Antibody Fv variants against a Salinivibrio nucleotidyltransferase domain protein

The starting design is an antibody Fv modelled against a polymerase beta nucleotidyltransferase domain-containing protein from Salinivibrio, possibly just one domain of it.

Target: MGLKPHQYQLIHDFVFSYPKVRYAWVFGSRATGSFRDNSDIDILIEGDTLTLNDVAIIQDQLEQSTLPYTVDIVIKNQVQSSELIKRIKEEAKQVK

Starting design: VH: EVQLVQSGAEVKKPGESLKISCKGSGYTFTKKSIGWVRQMPGKGLEWMGMIRPKHGISYYSEKFKVQVTISADKSISTAYLQWSSLKASDTAMYYCARLDKQVLSYFDYWGQGTLVTVSS VL: DIVMTQTPLSLSVTPGQPASISCRSSQSLLQPGVDRYLHWYLQKPGQSPQLLIYEASNRFSGVPDRFSGSGSGTDFTLKISRVEAEDVGVYYCMQDLELPPTFGQGTKVEIK

The two are predicted to dock like this:
């Protein structure tokens, strides 16, 4: 993912440990290794009761943290594009 | 300068399809969501839905969920609102507006509006 | 859905006089420590809406300091300390705590 251990710990504490998150993956450039220094962190989360409000809460917590990167959080069952489904199947690396 | 420029006014008949556009400029299009707001003649504002353009994920008010489709083409920084079959009750002004974030947030910049008139 | 109720629905003001608009939500918009889910817009005659106040009390860029927002939980207020002719239009509050965001009915402000 190209993160310092402290930065990864922030992702773990606010995203992977969020009570409703059952599974999580990294996708996009941080999963493929093609990222730049300022690249977003693309995270896919799964959980039966997750809503967009949960994403807003997690993103607010990360925004108030010391993490200098934007974290773009996507709920797996909200993905409808066949293009994005294919990209996730090819790129995503499970981290929870 | 952030700008949202919408497609021009439309006059349609019931049953016709329609796709209206909203082009964003002056910012990184994929960093902010675009929402759509309806204003019926003489009425207030109604939140219809939004799109997160980076991944093409749309969210809808339940009222509009089956009536419209919200999409985007991030290669040309454009969001769309479309109907497969217009009704006379779809006559309204339609605004696009930029959310401050990729999730639910306030609208910081608004398009000029697209008047859609649907009459027999 | 969260219902947003504005009062008054119409307000006629002498220029230079203060004005106050109330917005009440059907449930609390308070999240731990922050009133960040209530916003105010102005729609001037023949124009698109424009952001005035975000997150209950923050003026958006370019908004004159005669506009102020306050409130918490379920009760929010927009105040104009000295109404000017350019302030005429319809004022809307909006919540974005949960999907779908919802607007109040609007308050039409006119000059006497």
């Amino acid at each position: 993912m190209g993160l310092k251990p402290h930065q990864y710990q922030l992702i773990h504490d606010f995203v992977f440990s969020y009570p409703k998150v059952r599974y999580a993956w990294v996708f996009g450039s941080r999963a493929t290794g093609s990222f730049r220094d300022n690249s977003d962190i693309d995270i896919l989360i799964e959980g039966d009761t997750l809503t967009l409000n949960d994403v807003a809460i997690i993103q607010d917590q990360l925004e108030q943290s010391t993490l200098p990167y934007t974290v773009d959080i996507v709920i797996k069952n909200q993905v409808q594009s066949s293009e994005l489904i294919k990209r996730i199947k090819e790129e995503a690396k499970q981290v929870k | 300068e952030v700008q949202l420029v919408q497609s021009g006014a439309e006059v349609k008949k019931p049953g016709e399809s329609l796709k209206i556009s909203c082009k964003g400029s002056g910012y990184t299009f994929t960093k902010k969501s675009i929402g759509w707001v309806r204003q019926m003649p003489g009425k207030g504002l109604e939140w219809m839905g939004m799109i997160r353009p980076k991944h093409g994920i749309s969210y809808y008010s339940e009222k509009f969920k089956v009536q419209v489709t919200i999409s985007a083409d991030k290669s040309i920084s454009t969001a769309y609102l479309q109907w497969s079959s217009l009704k006379a009750s779809d006559t309204a002004m339609y605004y696009c507006a930029r959310l401050d974030k990729q999730v639910l947030s306030y609208f910081d910049y608004w398009g000029q509006g697209t008047l859609v008139t649907v009459s027999s | 859905d969260i219902v947003m109720t504005q009062t008054p629905l119409s307000l006629s003001v002498t220029p230079g006089q203060p004005a106050s608009i109330s917005c009440r939500s059907s449930q609390s918009l308070l999240q731990p420590g922050v009133d960040r889910y209530l916003h105010w817009y102005l729609q001037k005659p023949g124009q698109s809406p424009q952001l005035l106040i975000y997150e209950a009390s923050n003026r958006f860029s370019g908004v004159p300091d005669r506009f102020s927002g306050s409130g918490s939980g379920t009760d929010f207020t927009l105040k104009i300390s000295r109404v000017e002719a350019e302030d005429v239009g319809v004022y809307y509050c909006m919540q974005d705590l949960e999907l779908p965001p919802t607007f109040g009915q609007g308050t039409k402000v006119e000059i006497k």

All structures and binding changes here are computed predictions, not laboratory measurements. H: and L: mark the binder's heavy and light chains, numbered sequentially rather than by an antibody scheme; unprefixed residues are the target's.

The heavy chain makes most of the contacts. H:Lys31, H:Arg52 and H:Lys54 meet an acidic cluster of Asp40, Asp42 and Asp72, while H:His55 lies against Phe27, Val74 and Leu84. H:Met50, H:Tyr59, H:Val103 and H:Leu104 gather around the helical Leu52, and H:Lys101 and L:Arg36 pair with Asp60. Each candidate makes one replacement in the parent sequence, meaning the best design so far.

1. Lysine goes in place of H:Arg52 in CDR-H2, which forms a salt bridge with Asp72 and a hydrogen bond to the Ile73 backbone. This is expected to hurt. Lysine keeps both interactions, but L:Arg36 loses Asp60. The shorter side chain may need a small shift in the pose to reach the same partners.

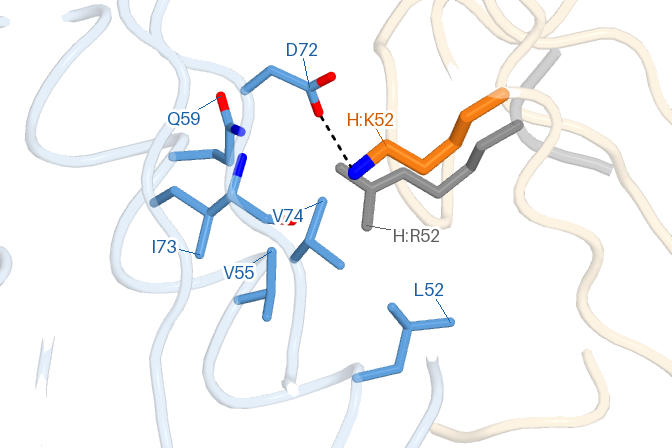
Lysine (orange) in place of H:Arg52 (gray), with target residues including Asp72 and Ile73 in blue. Only one of the repeated predictions is pictured each time, with dashes for its possible hydrogen bonds; the discussion ignores those that don't recur across predictions.

2. Methionine in place of H:Arg52 presents an uncharged side chain to the same Asp72 and Ile73. It is predicted to be strongly deleterious. No reliable pose emerges, so there are no contacts to read. Taken with the lysine result, this suggests that both positive charge and arginine's reach or hydrogen-bonding geometry matter.

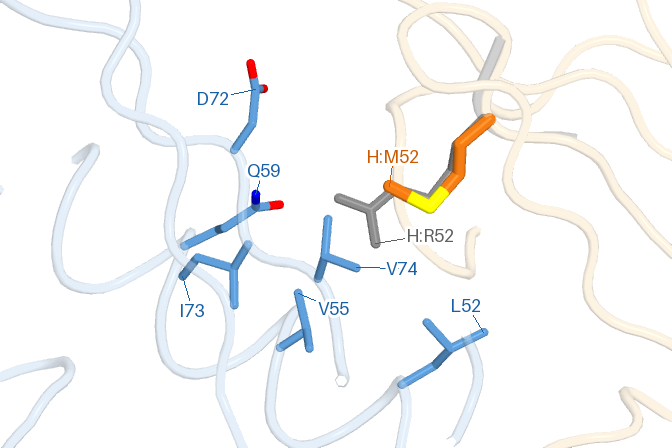
Methionine in place of H:Arg52, near target Asp72 and Ile73.

3. This candidate has glycine in place of H:Lys101, the CDR-H3 partner of Asp60. The prediction is deleterious. That salt bridge disappears, and H:Arg52 and H:His55 both let go of Asp72. The missing charge and a looser loop could each contribute.

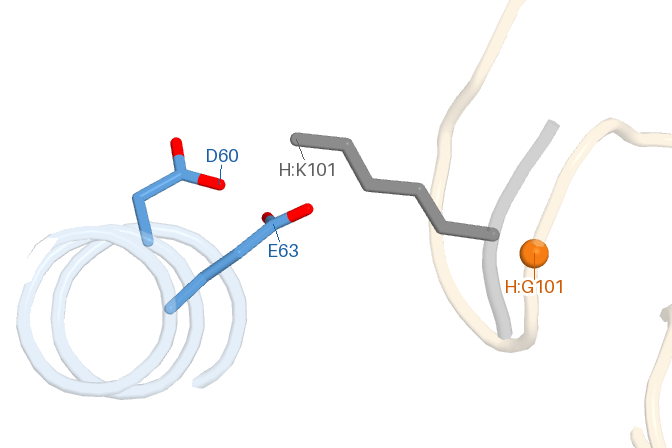
Glycine in place of H:Lys101, near target Asp60 and Glu63.

4. Next door, glycine goes in place of H:Gln102, which only grazes Asp72. The replacement is predicted to be neutral. Glycine makes no lasting contact, and the same two links to Asp72 vanish as in candidate 3. Their loss seems tolerable, which points to the lysine itself as the earlier cost.

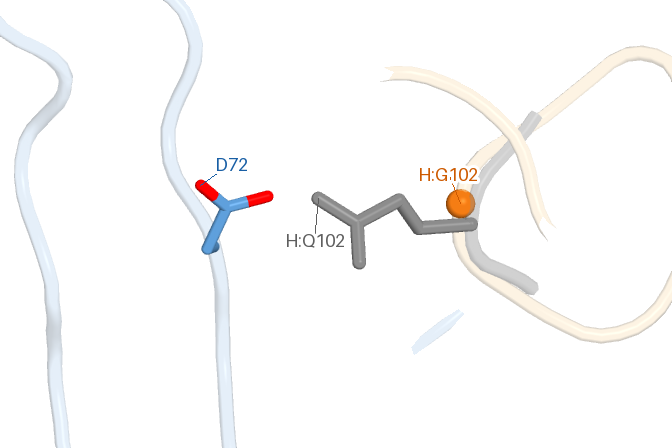
Glycine in place of H:Gln102, near target Asp72.

5. Lysine in place of H:Leu104 puts a charge where CDR-H3 rests on Leu52. Binding is expected to stay about the same. The lysine lies against Ala56, L:Leu99 takes up contact with Leu52, and H:Gln102 replaces H:His55 in hydrogen bonding to Asp72. These trades plausibly cancel.

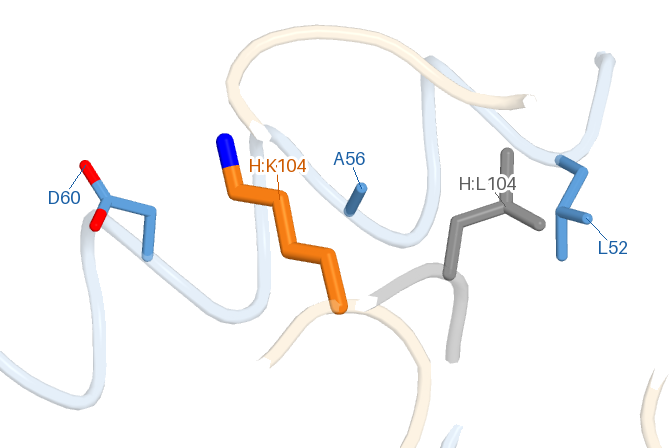
Lysine in place of H:Leu104, near target Leu52, Ala56 and Asp60.

6. In CDR-L2, valine goes in place of L:Ala56, which has no consistent target contact. This is expected neither to help nor to hurt. H:Gln102 gains a bond to Asp72 as H:Arg52 and H:His55 lose theirs, but the valine itself is probably too distant to add anything.

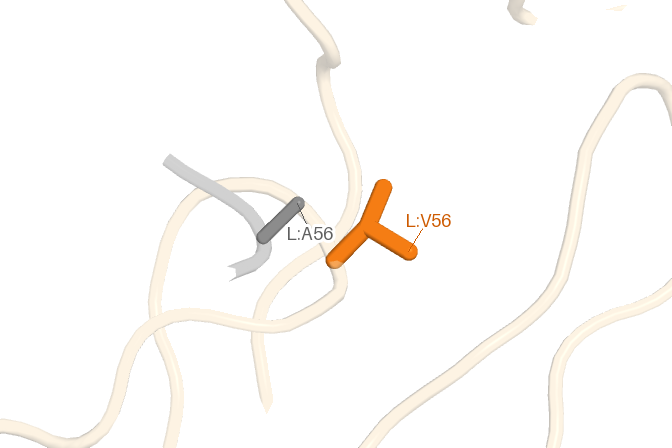
Valine in place of L:Ala56, with no target residue near enough to show.

7. Phenylalanine goes in place of H:His55, which touches Phe27, Val74 and Leu84 and hydrogen bonds to Asp42 and Asp72. Predicted to be beneficial, this candidate becomes the parent sequence. The new ring keeps the hydrophobic neighbours and leans on Asp72, giving up the hydrogen bonds. Elsewhere, H:Gln102 bonds to Asp72 and the L:Leu97 backbone to Asn53, while H:Arg52 loses its salt bridge. A nonpolar ring likely suits this greasy patch better than histidine does.

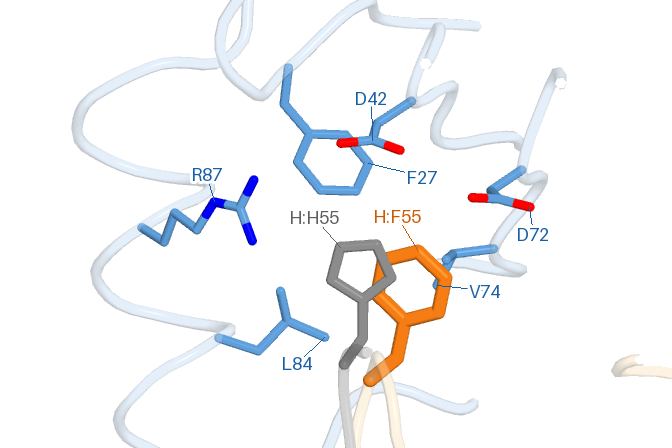
Phenylalanine in place of H:His55, among target Phe27, Asp42, Asp72, Val74 and Leu84.

8. Asparagine in place of L:Leu99 changes a CDR-L3 residue that just brushes Asn53. The predicted effect is neutral. Asparagine touches Leu52 and bonds to Asn53 through its backbone; H:Ile57 also reaches Gln78, H:Lys101 reaches Glu63, and L:Tyr37 reaches Asp60. Losing the H:Gln102 and L:Leu97 hydrogen bonds may offset these gains.

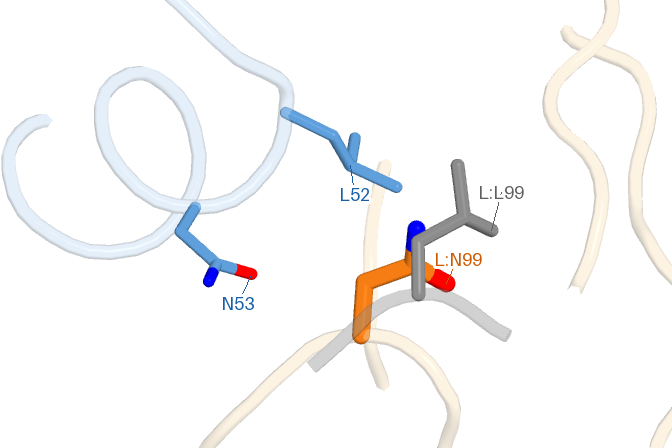
Asparagine in place of L:Leu99, near target Leu52 and Asn53.

9. Here asparagine stands in place of L:Leu97, whose backbone bonds to Asn53. No real change in binding is expected. The bond fades to a glancing contact, suggesting it contributes little on its own.

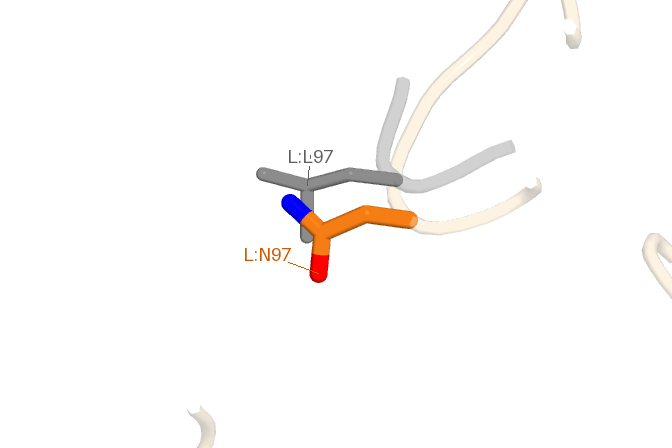
Asparagine in place of L:Leu97, with no target residue close enough to draw.

10. Lysine goes in place of L:Arg36 in CDR-L1, which by now has no stable hold on Asp60. This is predicted to be neutral. Lysine also stays unengaged, which probably explains the result. Meanwhile H:Ile57 gains Leu84, and L:Leu97 loses its bond to Asn53.

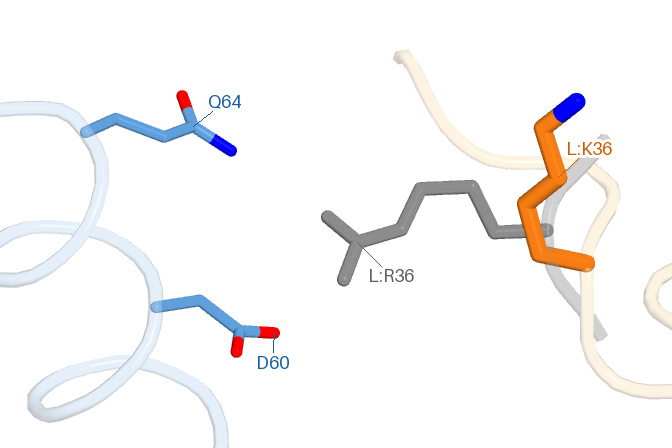
Lysine in place of L:Arg36, near target Asp60 and Gln64.

11. Phenylalanine in place of L:Pro101 alters a CDR-L3 position with no persistent target contact. It is expected to help and is carried forward. The new ring does not engage the target either, yet H:Lys101 gains a salt bridge to Glu63, and H:Leu104 settles against Asn53 and Ala56. The effect looks indirect, perhaps through the way the light chain supports CDR-H3.

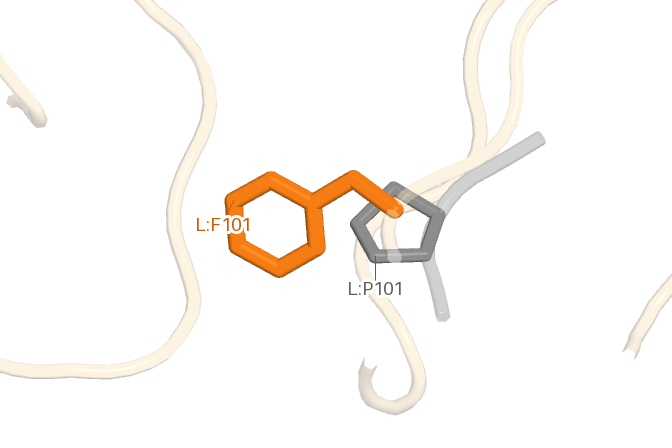
Phenylalanine in place of L:Pro101, with no target residue near enough to show.

12. Serine goes in place of H:Gln102, which now hydrogen bonds to Asp72. The replacement is predicted to be beneficial and joins the parent sequence. Serine bonds to Gln59 instead. Since glycine is predicted to be neutral here, albeit in an earlier parent sequence, a well-placed hydroxyl seems a likelier explanation than small size alone.

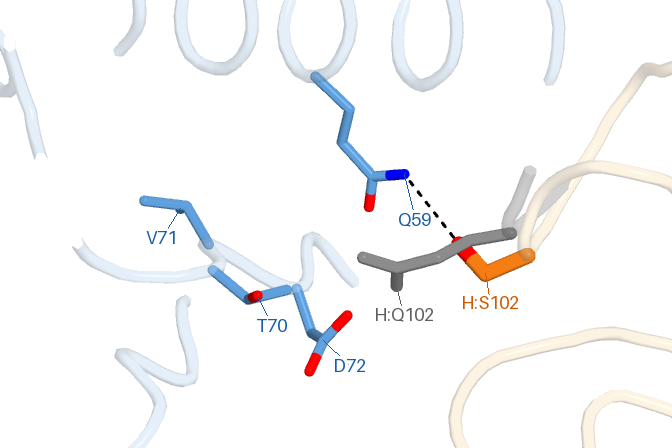
Serine in place of H:Gln102, near target Gln59 and Asp72.

13. Methionine in place of L:Leu97 revisits the backbone contact with Asn53. Expected binding is essentially unchanged. The hydrogen bond survives, presumably because it uses no side-chain atoms of the binder.

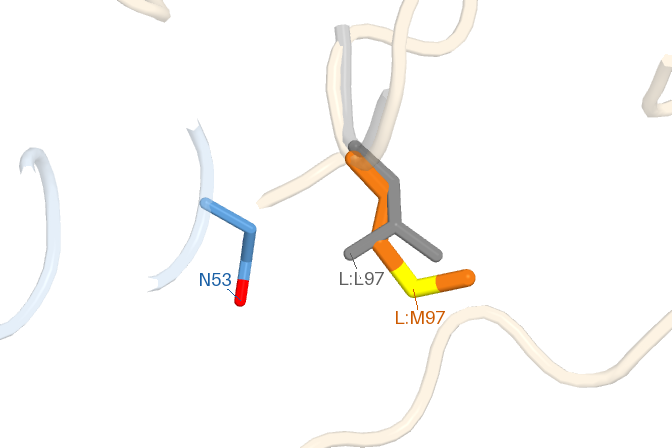
Methionine in place of L:Leu97, near target Asn53.

14. This candidate puts phenylalanine in place of L:Leu99, which now sits against Leu52. It is expected to hurt. The ring still touches Leu52, but H:Val103 loses Val55 and L:Leu97 loses its bond to Asn53. The extra bulk may push neighbouring residues away from the helix.

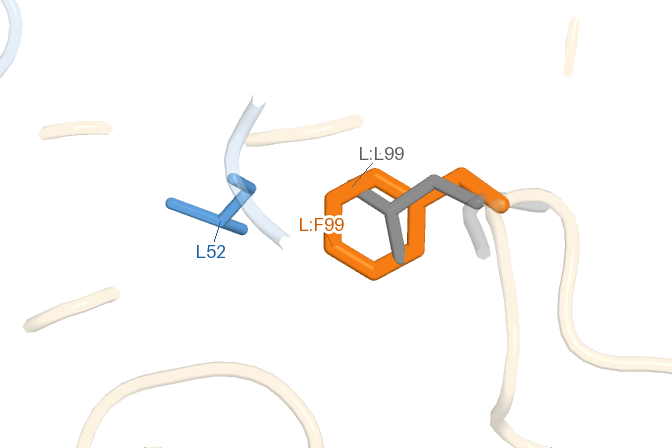
Phenylalanine in place of L:Leu99, near target Leu52.

15. Tryptophan goes in place of H:Tyr59 in CDR-H2, which contacts Leu52 and Gln78 and hydrogen bonds to the latter. The prediction is neutral. Tryptophan keeps the packing without the hydrogen bond, while H:Arg52 gains a bond to Gln59 and a salt bridge to Asp72, possibly in compensation.

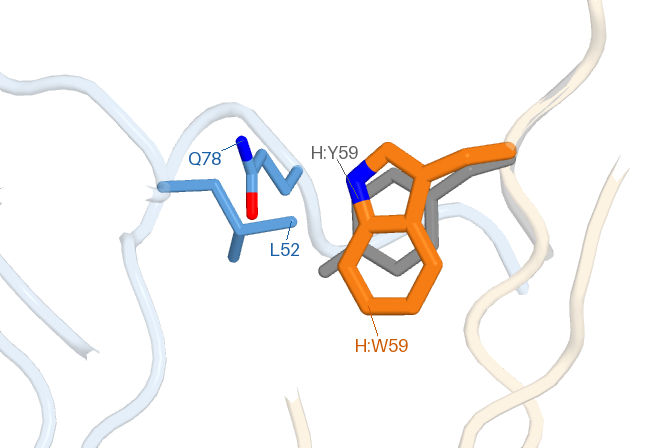
Tryptophan in place of H:Tyr59, near target Leu52 and Gln78.

16. Isoleucine in place of L:Leu97 moves the side-chain branch closer to the backbone that bonds to Asn53. This is expected to make little difference. The bond holds, although H:Val103 loses Val55, so that loss alone probably does not explain candidate 14.

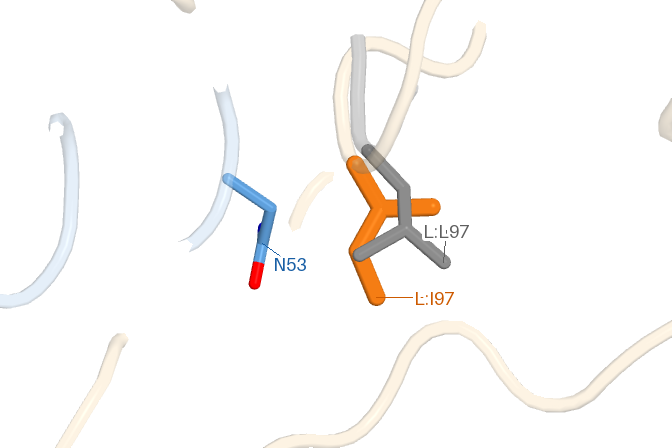
Isoleucine in place of L:Leu97, near target Asn53.

17. Valine in place of L:Leu99 shortens a side chain resting on Leu52. It is predicted to be neutral. Valine only skims Leu52, suggesting that this position tolerates lighter contact better than added bulk.

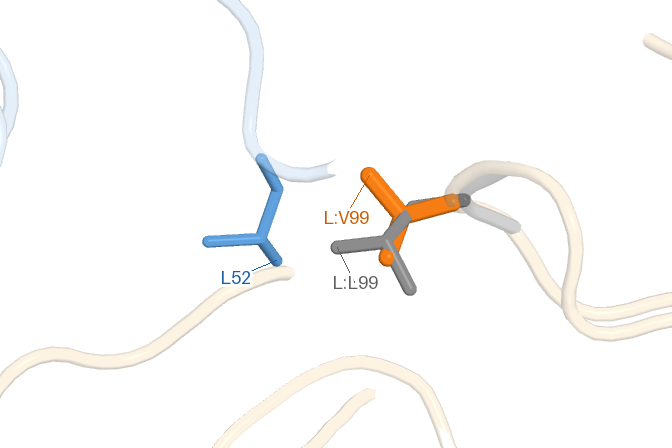
Valine in place of L:Leu99, near target Leu52.

The best design is candidate 12, with phenylalanine in place of H:His55, phenylalanine in place of L:Pro101 and serine in place of H:Gln102. Its interface is confidently modelled, and it is predicted to bind far better than the start.

Final design: VH: EVQLVQSGAEVKKPGESLKISCKGSGYTFTKKSIGWVRQMPGKGLEWMGMIRPKFGISYYSEKFKVQVTISADKSISTAYLQWSSLKASDTAMYYCARLDKSVLSYFDYWGQGTLVTVSS VL: DIVMTQTPLSLSVTPGQPASISCRSSQSLLQPGVDRYLHWYLQKPGQSPQLLIYEASNRFSGVPDRFSGSGSGTDFTLKISRVEAEDVGVYYCMQDLELPFTFGQGTKVEIK

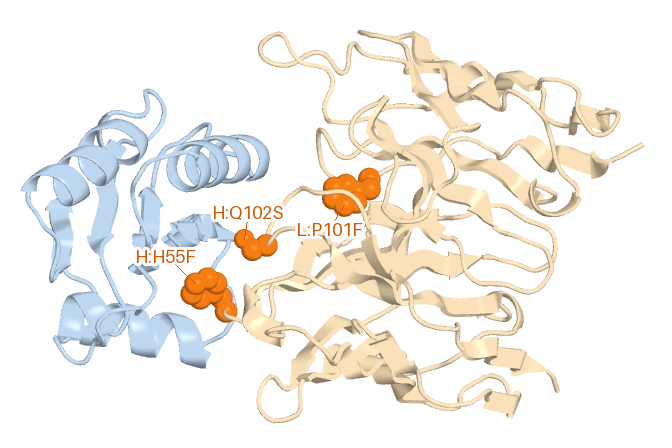
The final complex, with the target pale blue, the binder pale orange and side chains that differ from the start as orange spheres.

Against this target, the predictions favor positive side chains facing the acidic surface: H:Lys31 at Asp40, H:Lys54 at Asp40, Asp42 and Asp72, and H:Lys101 at Asp60. H:Arg52 is preferred to both alternatives tried, and in the final model it holds the Ile73 backbone. The patch of Phe27, Val74 and Leu84 suits the nonpolar ring of H:Phe55, and Gln59 suits the short, polar H:Ser102. Around Leu52, the models keep an aromatic at H:Tyr59 and modest hydrophobic side chains at H:Val103, H:Leu104 and L:Leu99, though the last two accept some polar replacements. L:Phe101 appears to help indirectly, and L:Leu97 is permissive. The predictions argue against replacing H:Arg52, especially with uncharged methionine, reducing H:Lys101 to glycine, or crowding Leu52 with a ring in place of L:Leu99.